# Mutating a minibinder against a GGDEF domain-containing protein

The target is a GGDEF domain-containing protein from Gudongella.

Target sequence: MDNSQDGLLKVIEDLKEENRRLKEKLAELNPIDQLTGLYNRKALYDRLEYEVLRAERNQTFLSLLMLRISEYEEMLQKNGRDMMEVVEKLMANSLKSSVRAVDILGRYGDGSFLILLPDIHANKGPVVAERLKKLIEKELQSTGVKVKFSSGAKLYEGQPVYELLEEVEKLTTLSEREGMGRTHR

Starting binder sequence: MSFIVVEKESKMLLDAYDAETEEEAIKMYEDDFNVKVDPNKIEFIAVEDDEEFFRVVDEILDAQ

Modelled complex:
């Protein structure tokens, strides 16, 4: 009896460990952000590598647009996690219905969304960003939460993907520090 | 040459396109969003260069 029970306990422990390892592997392969259902950061990176190659092959523009909740930590402290998760889900729904079919949309981080814009020069970023902000503001009216947005747009000019991402993130931070909410490029 | 796409009633900026004619820009917009443009609701504003483009965008935003 004790040997049988010890053998069963060992099997249970081995299965738990294998289950944990399988979950870790599944998470590595999962391209989807659990909160929003959009592409996650890794999937965005992988897709950007593909879109860079496509833009080079076709000799077409490729731009990135980052849209972020300004002062996210202050907003989280003021509104609480549950409300901010609702806000991000509503933002994701609005963005999903608002981008072009060819655009690639994902959640880059807490309160931060990245859009890959094939065939669009970054100079057009302010127009795209303003439309998206207005549609999100409309979607958020029922929550009573007022969100300020920071945004940045960057043209692919031959940079490595990691550098392109750092550049658009830096431009978005500049937009936040200036306080006007307009797209920096 | 570029076209700025604006909703007439709200003055909301919708999009922008590099195109030679308004008709070309309309088709690009319709293809991108799978819609049919209603000329009573959507305006296409021609701009010749980047300087004019940003000036027009800023004017629309400042008027809101």
């Amino acid at each position: 009896m004790d040997n049988s029970q010890d053998g069963l306990l060992k099997v249970i422990e081995d299965l738990k460990e294998e289950n944990r390892r399988l979950k870790e592997k599944l998470a590595e392969l999962n391209p989807i952000d659990q909160l929003t259902g959009l592409y996650n950061r890794k999937a965005l990176y992988d897709r950007l590598e593909y879109e860079v190659l496509r833009a080079e092959r076709n000799q077409t523009f490729l731009s990135l647009l980052m849209l972020r909740i300004s002062e996210y930590e202050e907003m989280l402290q003021k509104n609480g996690r549950d409300m901010m998760e609702v806000v991000e889900k509503l933002m994701a729904n609005s963005l999903k219905s608002s981008v072009r079919a060819v655009d690639i949309l994902g959640r880059y981080g807490d309160g931060s969304f990245l859009i890959l814009l094939p065939d669009i020069h970054a100079n057009k970023g302010p127009v795209v960003a303003e439309r998206l902000k207005k549609l999100i503001e409309k979607e958020l009216q029922s929550t009573g939460v007022k969100v300020k947005f920071s945004s940045g747009a960057k043209l692919y000019e031959g940079q490595p993907v990691y550098e392109l991402l750092e550049e658009v993130e830096k431009l978005t931070t500049l937009s936040e520090r200036e306080g006007m909410g307009r797209t920096h490029r | 040459m570029s076209f700025i796409v604006v909703e007439k009633e709200s003055k909301m900026l919708l999009d922008a396109y590099d195109a030679e004619t308004e008709e070309e820009a309309i088709k690009m917009y319709e293809d991108d969003f799978n819609v049919k443009v209603d000329p009573n609701k959507i305006e296409f504003i021609a701009v010749e260069d980047d300087e004019e483009f940003f000036r027009v965008v800023d004017e629309i935003l400042d008027a809101q």

All structures and effects described here are computed from models of the binding interface, and none has been measured.

## 1. D50H

D50, in the binder's second helix, forms a hydrogen bond with target N123. The first variant replaces it with histidine.

The mutation is predicted to weaken binding, and the starting design remains the parent. The variant cannot be placed reliably on the target, so its contacts are unknown. Histidine can also form hydrogen bonds, but it is larger than aspartate and usually neutral, and it may not reproduce the interaction with N123.

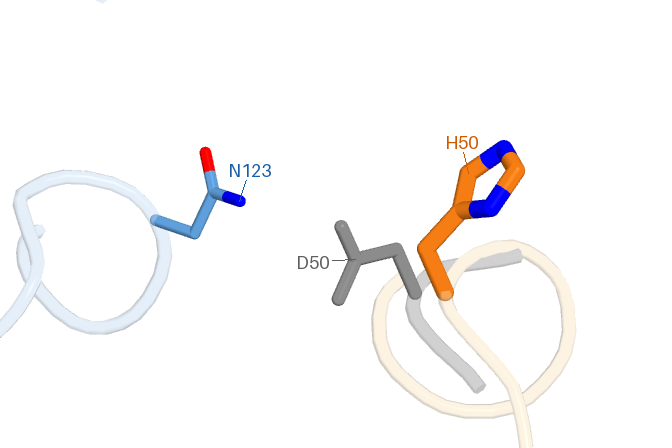
D50H beside target N123, with the variant laid onto the parent's pose; in the close-ups the old side chain is gray, the new one orange and target residues blue. Dashes in these pictures mark polar contacts in a single prediction; some don't hold up in repeat predictions, and the text doesn't count them.

## 2. F33W

F33, in the binder's first helix, rests against target R100 and R131. This variant enlarges the ring to tryptophan.

Predicted binding strengthens, and F33W is carried forward in the new parent. W33 keeps both arginine contacts and also reaches target S98 and V99. Although arginine is charged, its aliphatic stem and flat guanidinium group are good partners for an aromatic ring. The gain probably comes from covering more of this surface while preserving the existing contacts.

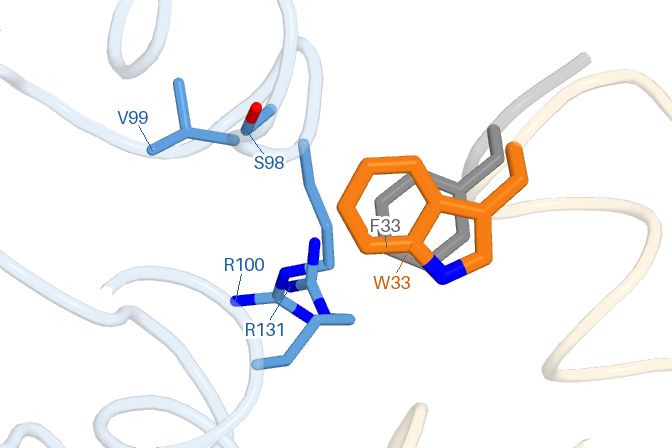
F33W with target S98, V99, R100 and R131.

## 3. L61W

L61, near the end of the binder's second helix, packs against target E130 and R182. Here it becomes tryptophan.

This change is predicted to weaken binding greatly, so the parent keeps its leucine. No dependable binding arrangement emerges. One plausible reading is that leucine fits against the nonpolar stems of the two charged side chains, where a broad, rigid ring does not. A neighboring arginine is not enough to make a site suitable for an aromatic residue.

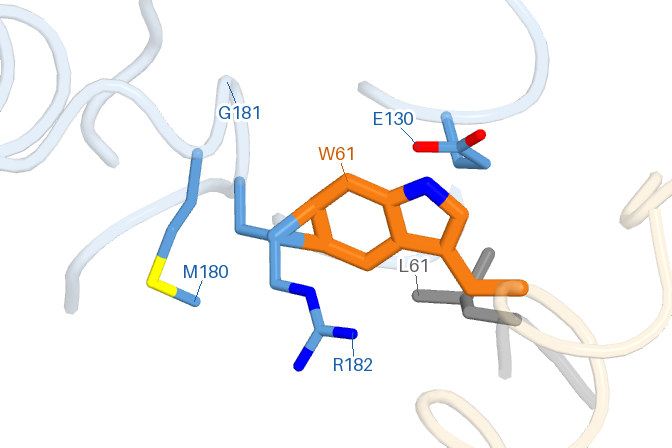
L61W with target E130, M180, G181 and R182.

## 4. D58R

D58, also in the binder's second helix, forms a salt bridge with target R182. Mutation to arginine reverses its charge.

The variant is predicted to bind far more weakly and is dropped. Its position on the target is uncertain, but electrostatics offers a likely explanation: the mutation removes an attractive pair and puts a positive charge near R182. Binder D62 pairs with the same arginine, so this end of the helix appears to suit acidic residues.

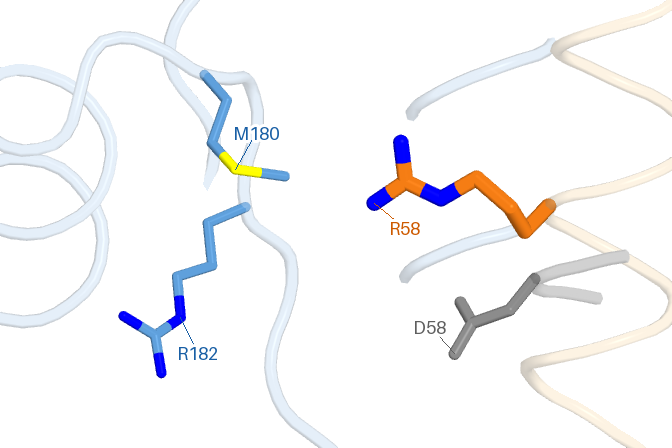
D58R with target M180 and R182.

## 5. A16V

A16 lies in the binder's second strand, against target K124 and V127. Valine adds two methyl groups to its side chain.

A large loss of binding is predicted, and A16 stays. The model gives no trustworthy placement for the variant. Valine is generally comfortable in a strand, so crowding is the more likely problem. Where an alanine already touches the target, branching close to the backbone may hold the two surfaces apart.

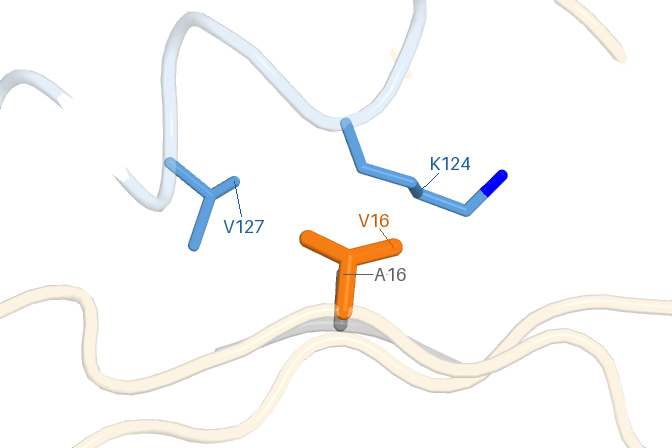
A16V with target K124 and V127, the variant laid onto the parent's pose.

## 6. F53Y

F53, in the binder's second helix, packs against target N123. Tyrosine keeps the ring and adds a hydroxyl at its tip.

The mutation is predicted to weaken binding and is not kept. How the variant would sit is unresolved. A hydroxyl needs both room and a hydrogen-bonding partner, particularly when shielded from water, and this site may lack one or the other.

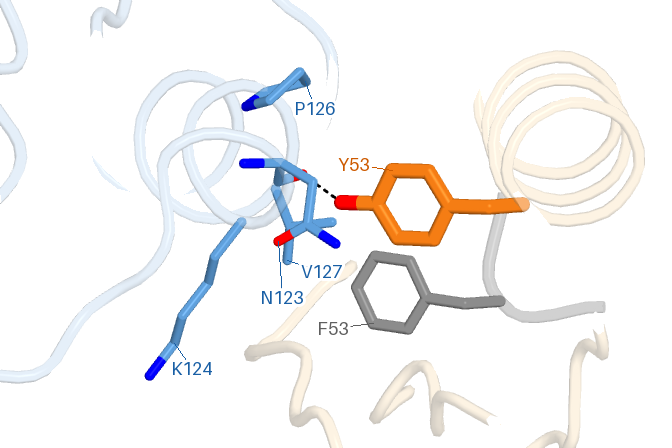
F53Y with target N123, K124, P126 and V127.

## 7. D50L

This variant returns to binder D50, the hydrogen-bonding partner of target N123, and substitutes leucine.

Predicted binding weakens sharply, so the parent is unchanged. There is no reliable complex from which to read new contacts. Leucine's side chain cannot form a hydrogen bond at all, which may be why it fares worse than histidine. Both mutations also remove a negative charge near the start of a helix, where such a charge is often stabilizing, so the effect could lie partly within the binder.

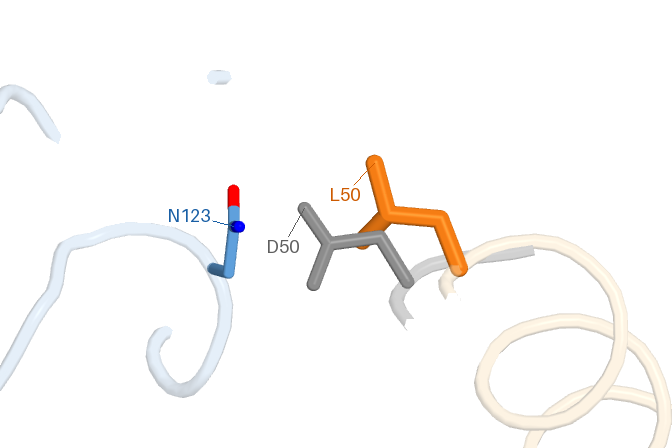
D50L beside target N123, the variant laid onto the parent's pose.

## 8. Y17W

Y17, in the binder's second strand, only grazes target K124. It is exchanged for the larger tryptophan.

The prediction is for much weaker binding, and the mutation is discarded. The variant has no well-defined position on the target, and the parent's faint contact does not explain so large a loss. Neighboring side chains in a strand point in opposite directions, so Y17 may face away from A16's contact surface and help pack the binder itself.

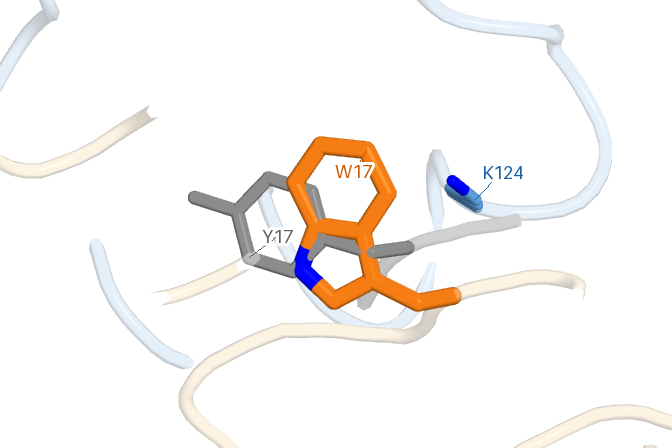
Y17W near target K124.

## 9. D32Q

D32, in the binder's first helix, lies against target R100 and forms a salt bridge with it. Glutamine is neutral and one carbon longer.

D32Q is predicted to weaken binding severely, and the aspartate is retained. The modelled complex is too uncertain to show what glutamine does. An amide can accept a hydrogen bond from arginine but cannot balance its charge. Together with D58R, this result suggests that pairing acids with the target's arginines matters at separate parts of the interface.

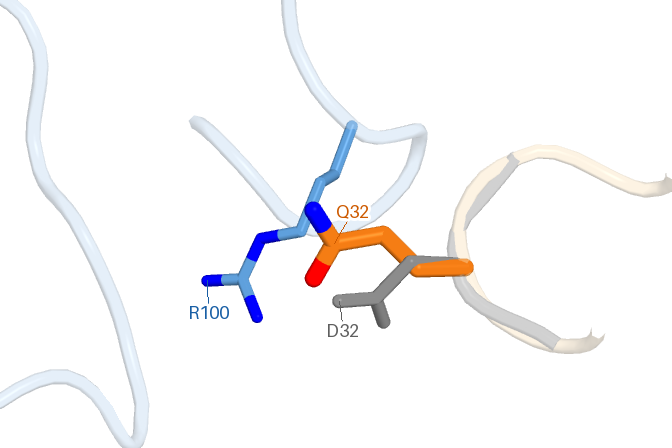
D32Q beside target R100, the variant laid onto the parent's pose.

## 10. L61Y

Binder L61, which sits against target E130 and R182, now becomes tyrosine.

Binding is predicted to be far weaker, and leucine again stays in the parent. As with tryptophan, the model does not settle on a credible arrangement. Two different aromatic residues have now fared poorly here, which supports the inference that the site prefers a compact aliphatic side chain to a long, flat one.

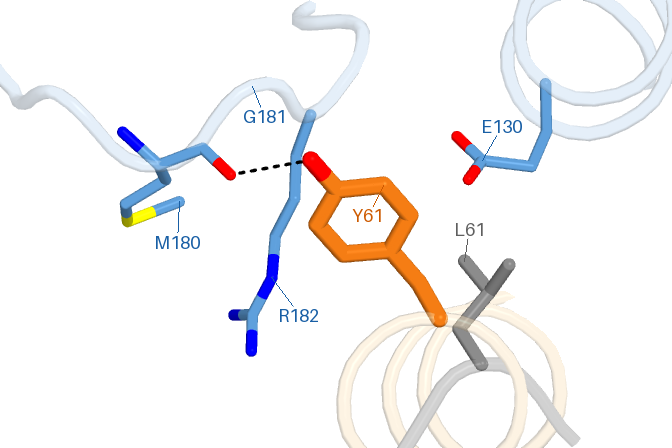
L61Y with target E130, M180, G181 and R182.

## 11. L13E

L13, in the loop before the binder's second strand, makes light contact with target V127, E130 and R131 in the current parent. Glutamate introduces a negative charge.

The model predicts a steep drop in binding, so L13 is kept. The variant's contacts cannot be assigned with confidence. Although R131 is a possible partner for an acid, E130 could repel it and V127 offers only nonpolar surface. An added charge has to suit all its neighbors, and leucine probably suits this mixture better.

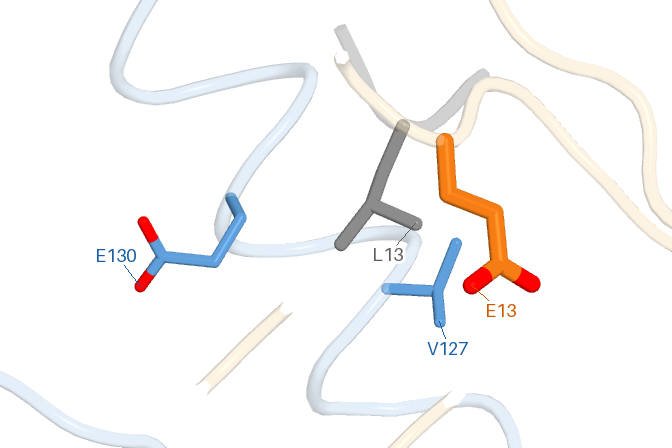
L13E with target V127 and E130.

## 12. S2K

S2, in the binder's first strand, has no consistent contact with the target in the parent. This variant puts lysine there.

The mutation is predicted to weaken binding markedly and is set aside. No convincing placement is found, and the parent's contacts do not account for the result. Target K124 is nearby, so repulsion between the two lysines is possible, though this is only an inference.

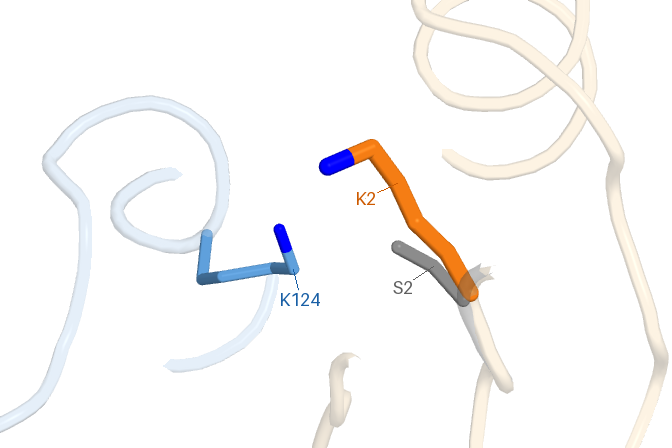
S2K near target K124, the variant laid onto the parent's pose.

## 13. D18G

D18, in the binder's second strand, brushes target F61 and K124. Glycine removes the side chain altogether.

Weaker binding is predicted, and the parent keeps D18. G18 makes no persistent contact with the target. The loss may reflect the removal of a negative charge near K124, or the extra flexibility that glycine brings to a strand. This variant cannot distinguish between the two.

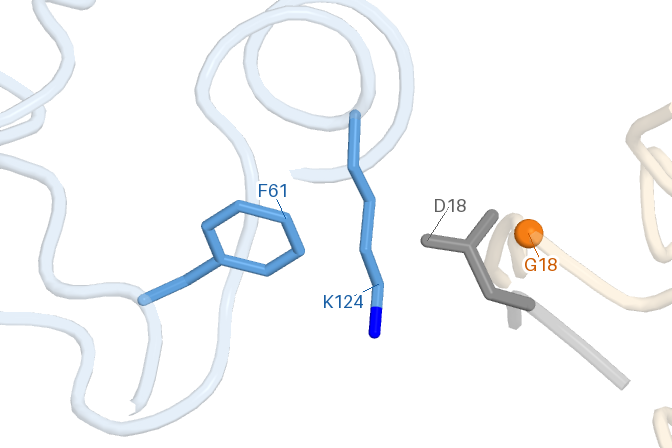
D18G with target F61 and K124.

## 14. F54Q

F54, in the binder's second helix, packs against target N123 and R185. Glutamine replaces its ring with a flexible polar side chain.

This mutation is predicted to strengthen binding greatly, and the new parent carries F33W/F54Q. Q54 makes only marginal contact with target P126, while the neighboring binder residue F53 gains a contact with target V127.

The benefit therefore seems indirect. Removing the bulky ring may let the helix settle so that F53 meets a hydrophobic partner, while glutamine tolerates the polar surroundings. A residue that touches the target is not necessarily helping.

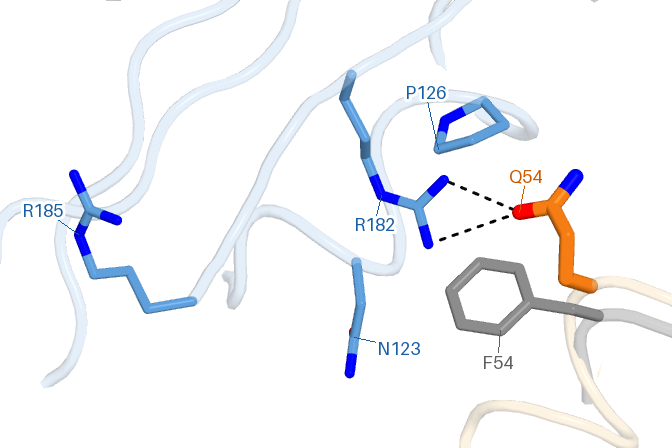
F54Q with target N123, P126, R182 and R185.

## 15. D15W

D15, in the binder's second strand, makes only glancing contact with target V127 and V128. The variant substitutes tryptophan.

Predicted binding becomes much stronger, and D15W is carried forward. W15 packs against target R100, L117, I120, V128 and R131. The leucine, isoleucine and valine form a hydrophobic patch bordered by the two arginines, a good setting for an indole ring.

Aspartate was probably too short and too polar to make use of this patch. Unlike D32 and D58, it had no salt bridge with the target to lose.

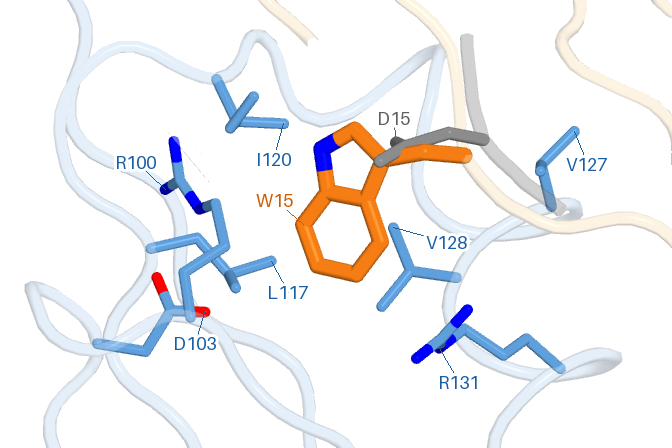
D15W with target R100, D103, L117, I120, V127, V128 and R131.

## The resulting design

The best design overall is D15W/F33W/F54Q. It is predicted to bind far more strongly than the starting design, and its interface is modelled with confidence.

Final binder sequence: MSFIVVEKESKMLLWAYDAETEEEAIKMYEDDWNVKVDPNKIEFIAVEDDEEFQRVVDEILDAQ

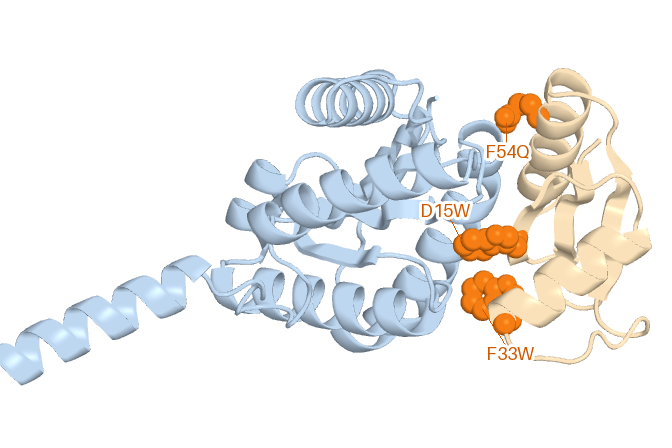
The whole final complex, with the target pale blue, the binder pale orange and the side chains that differ from the start as orange spheres.

## What this target wants from a binder

The predictions favor large aromatic side chains around target R100 and R131. Binder W15 covers the hydrophobic patch at target L117, I120 and V128, and W33 extends to target S98 and V99.

They also favor acids opposite the target's basic residues. In the final model, binder D32 pairs with target R100, D58 and D62 with target R182, and D18 with target K124, which also forms a hydrogen bond with binder S2. Aspartate is preferred to histidine or leucine at binder position 50, although its hydrogen bond with target N123 is not among the final contacts.

Around target V127 and E130, the preference is for nonpolar side chains of the existing size: binder L13, A16, F53 and L61. Beside F53, glutamine at position 54 does better than phenylalanine. Binder M12 against target R131, K134 and L135, the backbone hydrogen bond from binder L14 to target R131, and the hydrogen bond from binder Q64 to target K134 complete the interface, though these positions, like D62, were not varied.

The predictions argue against removing the acids at binder positions 18, 32, 50 and 58, enlarging the side chains at 16, 17, 53 and 61, and placing lysine at 2 or glutamate at 13.